# An antibody Fv against cytochrome c oxidase assembly factor 5, swap by swap

The starting design is an antibody Fv that sits across a mostly helical face of bovine cytochrome c oxidase assembly factor 5.

Target: MPRYYEDKPEGGACAGVKEDLGLCLLQSDCVLKEGKSPRQCLKEGNCKALKYSFFECKRSMLDARSRFRGRKGY

Starting design: VH: QVQLVQSGAEVKKPGASVKVSCKASGYTFTSYAIHWVRQAPGQGLEWMGYISPDSGAASYHQNFKDRVTMTRDTSISTAYMELSRLRSDDTAVYYCARLGFDLESGRESAIWGQGTTVTVSS VL: DIVMSQSPSSLSASVGDRVTITCKSSQSDDLSFLLIIYLAWYQQKPGKSPKLLIYWASTRASGVPDRFSGSGSGTDFTLTISSLQPEDFATYYCQQSFGPITFGQGTKLEIK

Predicted complex (target, then binder):
């Protein structure tokens, strides 16, 4: 049975979208059919929808921190 | 049953060329890149490059770029690797491999051909 | 090229021993924020093609005994065989596929 999030290097937030992006690259035509590396395929714009979802998830985390810190800081 | 079957052993003289074939069966040949890897006697695995069977485009490791050509024939599901201007240090076993995610199983897979021994001697 | 440096180059061990083989990459994986680590381990016996043991650094391939395990992240990775069996004497290679594929130099595991 695979280890789900046992070794996550940062908080649990956005972990699902990070995993989905990694799998998307491996399943992409760029990697599978064309043989290019995941690094190159990400650079060429593959998996854009998941890159955007990751950006939105990460931005949502930063907005929440800013709001939370402001409340505490008065 | 997914497999890659390679052509038989070759003995060549320095300066000649060799063309190794790799026939795929049991899966959609055009859906996955084919990698070529060689192994000199007593040495490690050396990646040479890949070809896309779908587009026919290939990319070669810098060490082989001037001497290697990778091609395919989709009508017979076969990939080819040709190495020219052979030297004695090109003596090795040459493998074709399908490496990476397997869309049917949802797991990584590695399917290797049986290897083709190429001996370069005077 | 991302250089994969394996250690040790060779190792002598007895049946039943626990062995650990390490692999270090020359570059940090810029995609390290992804949970999928593009690192694999292979076993190769003389005269045979390589066999996939571990992928994504720690996931066992189908049919691989649970005495084989992988771990690591960043630049440092390990393959562990918890109780060596006679059929485990072979050469082991790590492979990265984040960038263009490269293999480690290999670790030859011999019977003591």

Binder residues are marked HC (heavy chain) or LC (light chain), and each chain is numbered sequentially. The HC loops cover the target from L26 to G35. The long LC CDR1 lies along the helix bearing target G22, while LC CDR3 meets target R39.

All structures here are predictions, and every verdict on binding is computed from them, not measured. Each step is compared with the baseline, the best design so far.

## 1. LC Y38F/T59I

Q: LC Y38 hydrogen-bonds to the backbone of target G22 and touches L26 and P38, while LC T59 has no stable contact. What do these swaps do?

A: Computed binding holds level, and the baseline stays. LC F38 loses the hydrogen bond but keeps both other contacts, suggesting that the hydroxyl is dispensable.

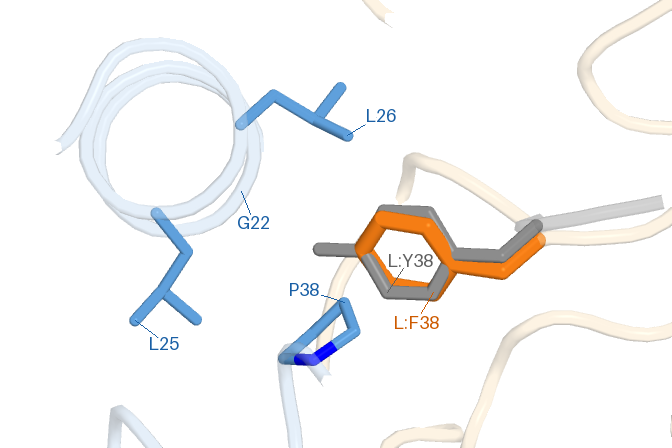
LC Y38F, with the old side chain gray, the new one orange, and target G22, L25, L26 and P38 blue. Here and below, any dashes link polar atoms that lie close in one sampled model; the text goes by what most predictions agree on, which may be fewer bonds.

## 2. LC G99Q

Q: LC G99 grazes target S37 and R39. How does glutamine fare there?

A: It is predicted to bind far worse, and the complex cannot be placed reliably. The loop may need glycine's small size or backbone flexibility.

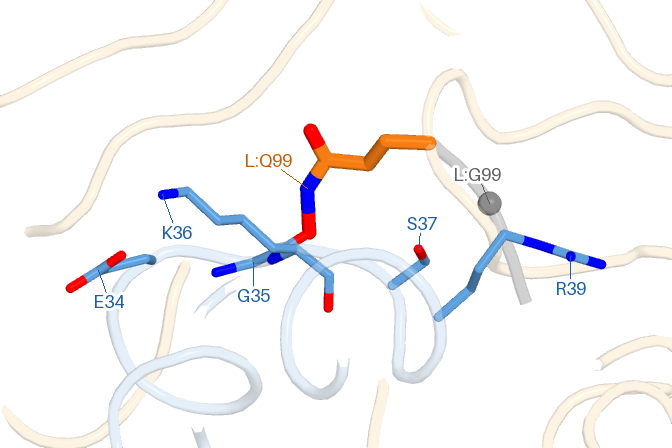
LC G99Q beside target G35, K36, S37 and R39.

## 3. HC S55K, LC P100Y

Q: HC S55 brushes target E34, and LC P100 brushes target S37 and R39. What happens when both grow?

A: The result is probably a poorer predicted binder. HC K55 forms a salt bridge with target E34, but LC Y100 finds no lasting partner. LC Q27 and Y38 also lose hydrogen bonds, which may outweigh the bridge.

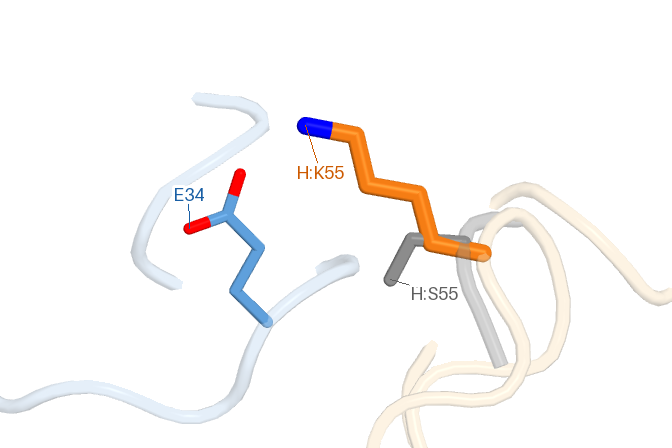
HC S55K with target E34.

## 4. LC G99F

Q: What about phenylalanine in place of LC G99, at the edge of target S37 and R39?

A: The calculation strongly disfavors it and gives no trustworthy pose. Polar and aromatic replacements fare alike, pointing to limited room or backbone geometry.

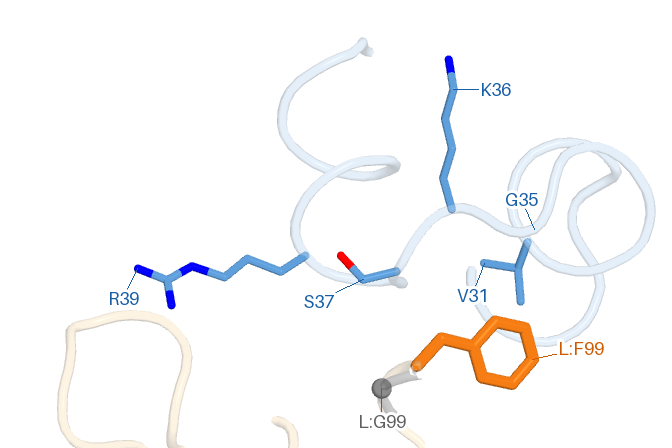
LC G99F near target V31, G35, S37 and R39.

## 5. HC E108I, LC I36F/F98W

Q: HC E108 skims target L26, LC I36 rests on target G22 and L23, and LC F98 lies against target R39, sharing a backbone hydrogen bond. How do greasier or bulkier replacements compare?

A: They probably come out behind in the prediction. LC F36 adds target L26, but LC W98 keeps only the backbone bond and LC Y38 loses its hydrogen bond. The larger rings may disturb their neighbors, though no swap is isolated.

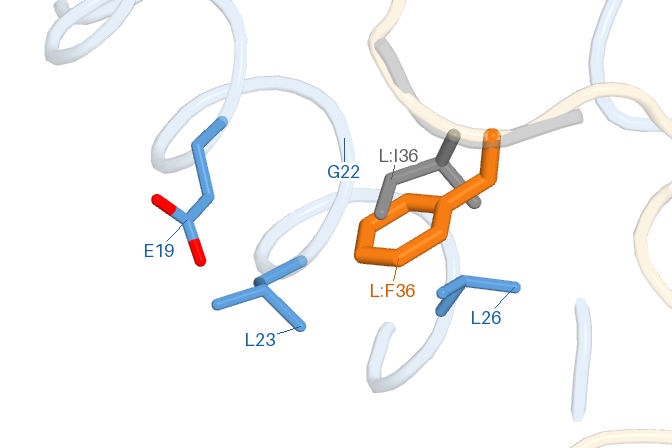
LC I36F with target E19, G22, L23 and L26.

## 6. HC S52N, LC L35A/F98L

Q: HC S52 hydrogen-bonds to the backbone of target K33 and touches E34. LC L35 and F98 contact target A15 and R39, respectively. What if all three change?

A: Predicted binding is about the same, so the swaps are left behind. The bond to target K33, the A15 contact and the ring contact with R39 disappear. A new salt bridge from LC D29 to target R39 may compensate.

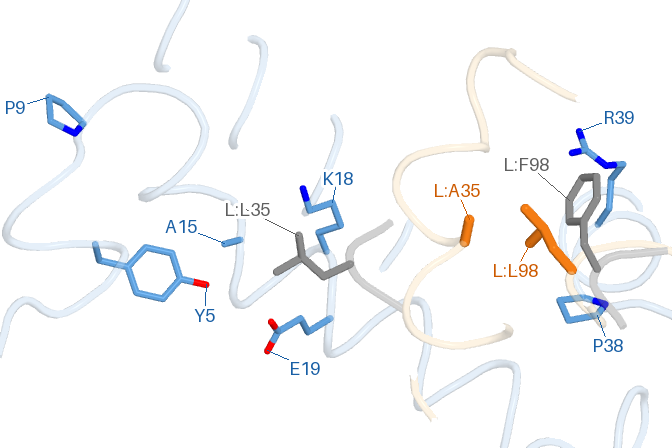
LC L35A/F98L with target A15, K18, P38 and R39.

## 7. HC Y32W

Q: HC Y32 leans on target L32. What does a larger ring do?

A: Computed binding goes down sharply. Without a dependable pose the cause is uncertain, but tryptophan may be too broad here.

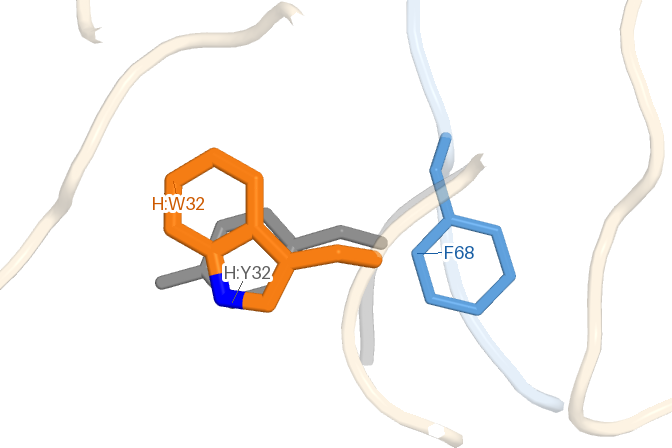
HC Y32W, with the old binder laid onto the new pose and target F68 drawn.

## 8. HC A33L/F101L

Q: HC A33 shares a backbone hydrogen bond with target L32, and HC F101 covers target L26 and Q27. How does leucine do at both?

A: The pair is predicted to bind worse, and its placement is uncertain. Crowding near the backbone bond or loss of the ring could be responsible.

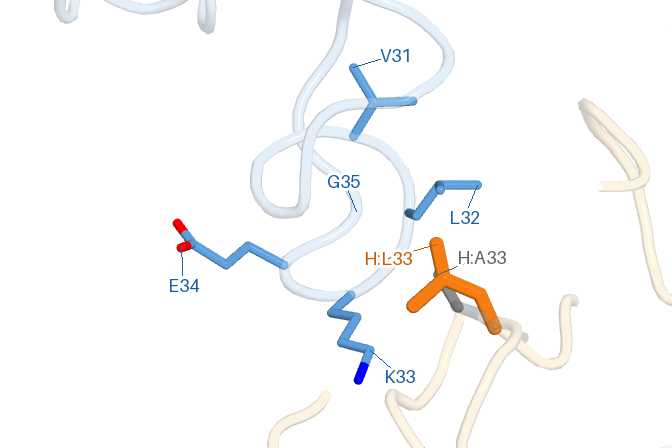
HC A33L beside target V31 through G35.

## 9. HC S52Q/E108V, LC L35W

Q: HC S52 meets target K33 and E34, HC E108 grazes target L26, and LC L35 touches target A15. What comes of replacing them together?

A: This variant comes out far behind in the prediction. No reliable complex emerges, so contacts cannot tell us which swap matters.

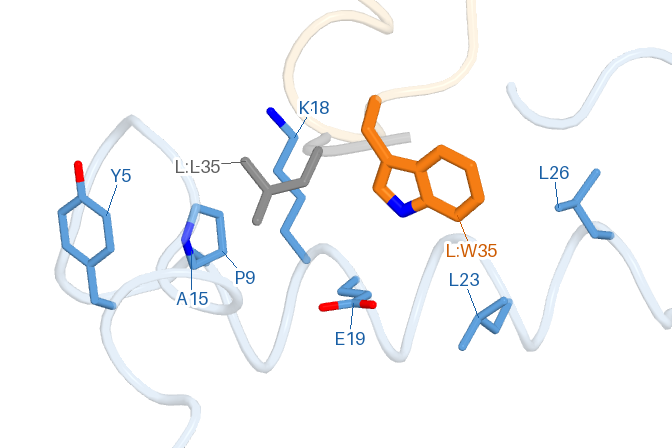
LC L35W with target Y5, P9, A15, K18 and E19.

## 10. HC S55K

Q: HC S55 only just reaches target E34. What does lysine do on its own?

A: The calculation has no preference, and serine stays. Lysine makes no persistent contact this time, so its earlier salt bridge looks unreliable. The probable decline in step 3 may owe more to LC P100Y.

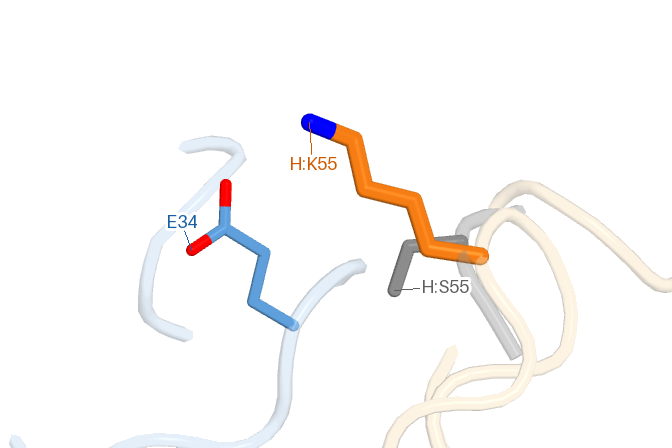
HC S55K and target E34.

## 11. HC F101Y, LC Y38F

Q: HC F101 sits on target L26 and Q27, while LC Y38 bonds to target G22 and touches L26 and P38. What if they trade ring types?

A: The design is predicted to bind better and becomes the baseline. HC Y101 keeps its contacts and adds a hydrogen bond to target Q27. That bond is a plausible cause, since the pair containing LC Y38F was neutral in step 1, but HC F101Y is not tested alone.

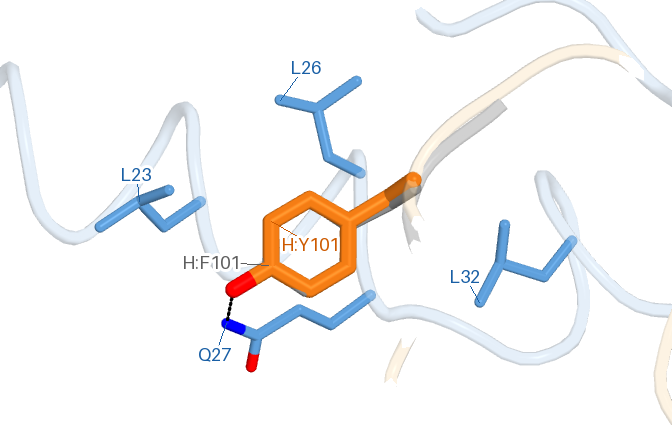
HC F101Y with target L23, L26, Q27 and L32.

## 12. HC D54S

Q: HC D54 lies against target K33. How does serine compare?

A: Computed binding goes up, and the swap joins the baseline. HC S54 still touches target K33, so local contacts do not explain the gain. A wider adjustment might: HC Y101 reaches target L32, and LC D30 and L31 exchange contacts with target R39 and P38 for F55.

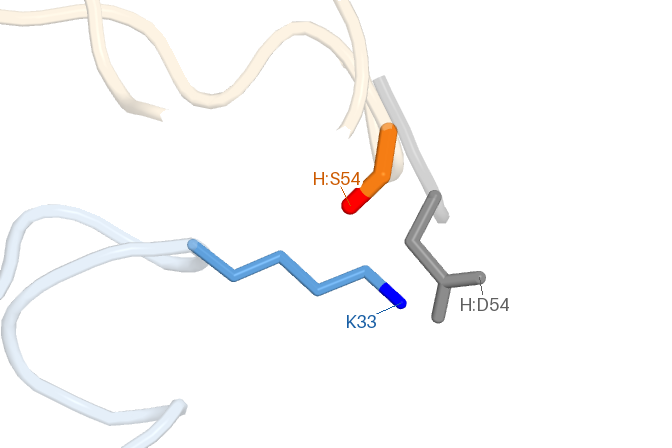
HC D54S with target K33.

## 13. HC S54E/L103K, LC I37Y

Q: HC S54 touches target K33, HC L103 touches target L32, and LC I37 rests on target G22 and L26. What do two charges and a ring bring?

A: The calculation favors the trio, and all three carry forward. HC E54 forms a salt bridge with target K33, and HC K103 forms one with target D29 while still contacting L32. LC Y37 extends to target E19. Charge pairing and wider coverage may both contribute, but their effects cannot be separated.

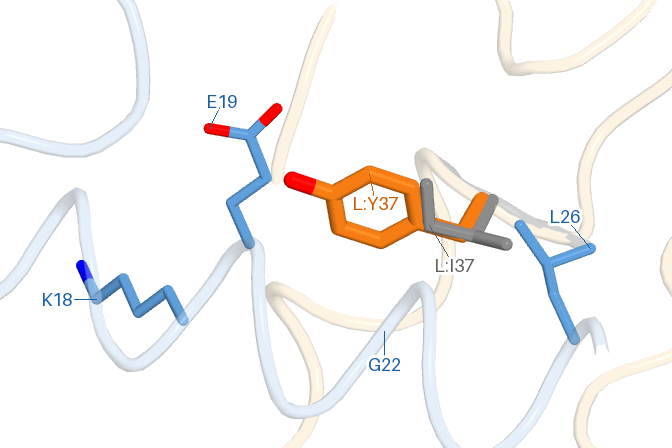
LC I37Y with target K18, E19, G22 and L26.

## 14. HC E54Q, LC P100D

Q: HC E54 pairs with target K33, and LC P100 skims target S37 and R39. What if one acid is removed and another added?

A: The prediction is about even, leaving the baseline in place. HC Q54 hydrogen-bonds to target K33, and LC Q27 gains a bond to target R39. The salt bridge appears replaceable.

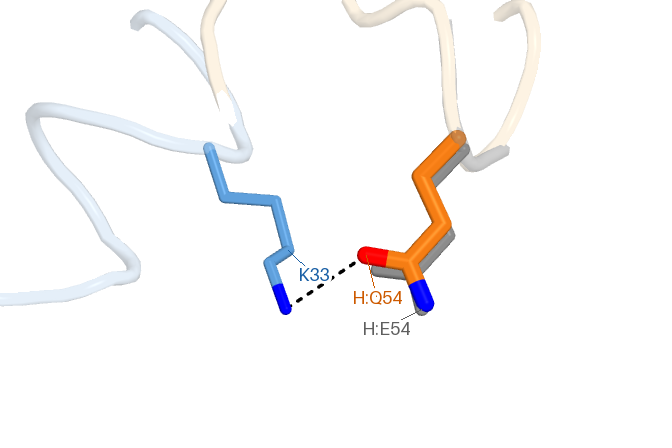
HC E54Q with target K33.

## 15. LC T59I

Q: LC T59 makes no sustained target contact. What does isoleucine alone do?

A: Computed binding is essentially unchanged, and threonine stays. Isoleucine also stays clear of the target, which probably explains the tie.

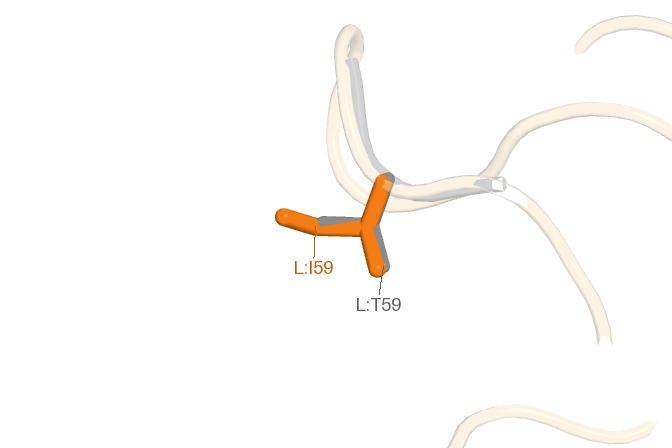
LC T59I, with no target residue close enough to draw.

## 16. HC S52N, LC F98L

Q: HC S52 bonds to the backbone of target K33, and LC F98 now contacts target P38, R39 and L42. How do these swaps fare on this baseline?

A: The variant is a comparable predicted binder and is not adopted. HC N52 loses the hydrogen bond, and LC L98 retains only target R39, backbone bond included. As in step 6, a salt bridge from LC D29 to target R39 may offset the losses.

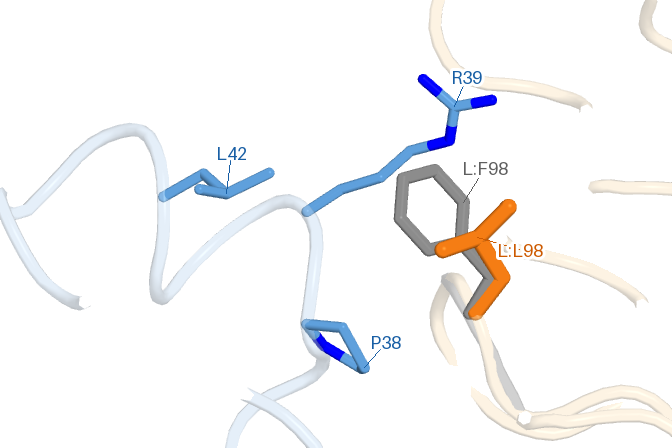
LC F98L with target P38, R39 and L42.

## The best design

The design from step 13 ranks highest and is predicted to bind far better than the start. It carries HC D54E/F101Y/L103K and LC I37Y/Y38F.

Final design: VH: QVQLVQSGAEVKKPGASVKVSCKASGYTFTSYAIHWVRQAPGQGLEWMGYISPESGAASYHQNFKDRVTMTRDTSISTAYMELSRLRSDDTAVYYCARLGYDKESGRESAIWGQGTTVTVSS VL: DIVMSQSPSSLSASVGDRVTITCKSSQSDDLSFLLIYFLAWYQQKPGKSPKLLIYWASTRASGVPDRFSGSGSGTDFTLTISSLQPEDFATYYCQQSFGPITFGQGTKLEIK

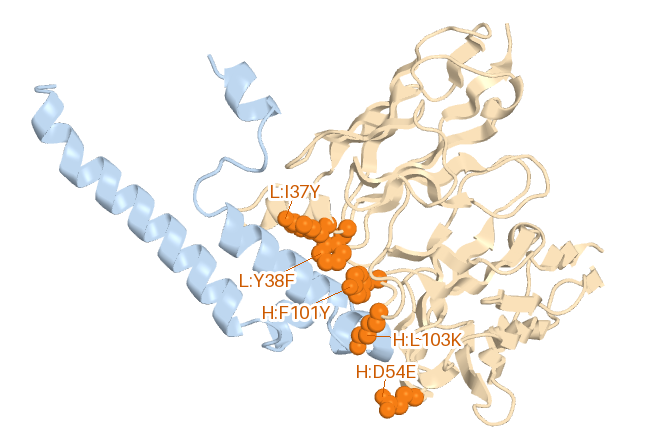
The final complex, with the target pale blue, the binder pale orange and side chains that differ from the start as orange spheres.

## What this target wants

The predictions favor aromatic cover for the target's leucines: HC Y101 and LC Y37, F38 and W56 surround target L26, while HC Y32 meets target L32. LC L31, F33 and L34 extend the hydrophobic surface to target L21, L25, F54 and F55. Backbone hydrogen bonds tie HC A33 to target L32 and LC F98 to target R39, with leucine also tolerated at LC 98.

Around that core, the favored design offers polar partners: the HC Y101 hydroxyl for target Q27, HC K103 for target D29, LC D30 for target K58, and HC E54 for target K33. Neutral polar residues also suit HC 54.

The calculations argue against enlarging LC G99 or putting tryptophan at HC 32. Extra bulk at HC 33, LC 35 or LC 100 deserves caution too, although that evidence comes only from combined swaps.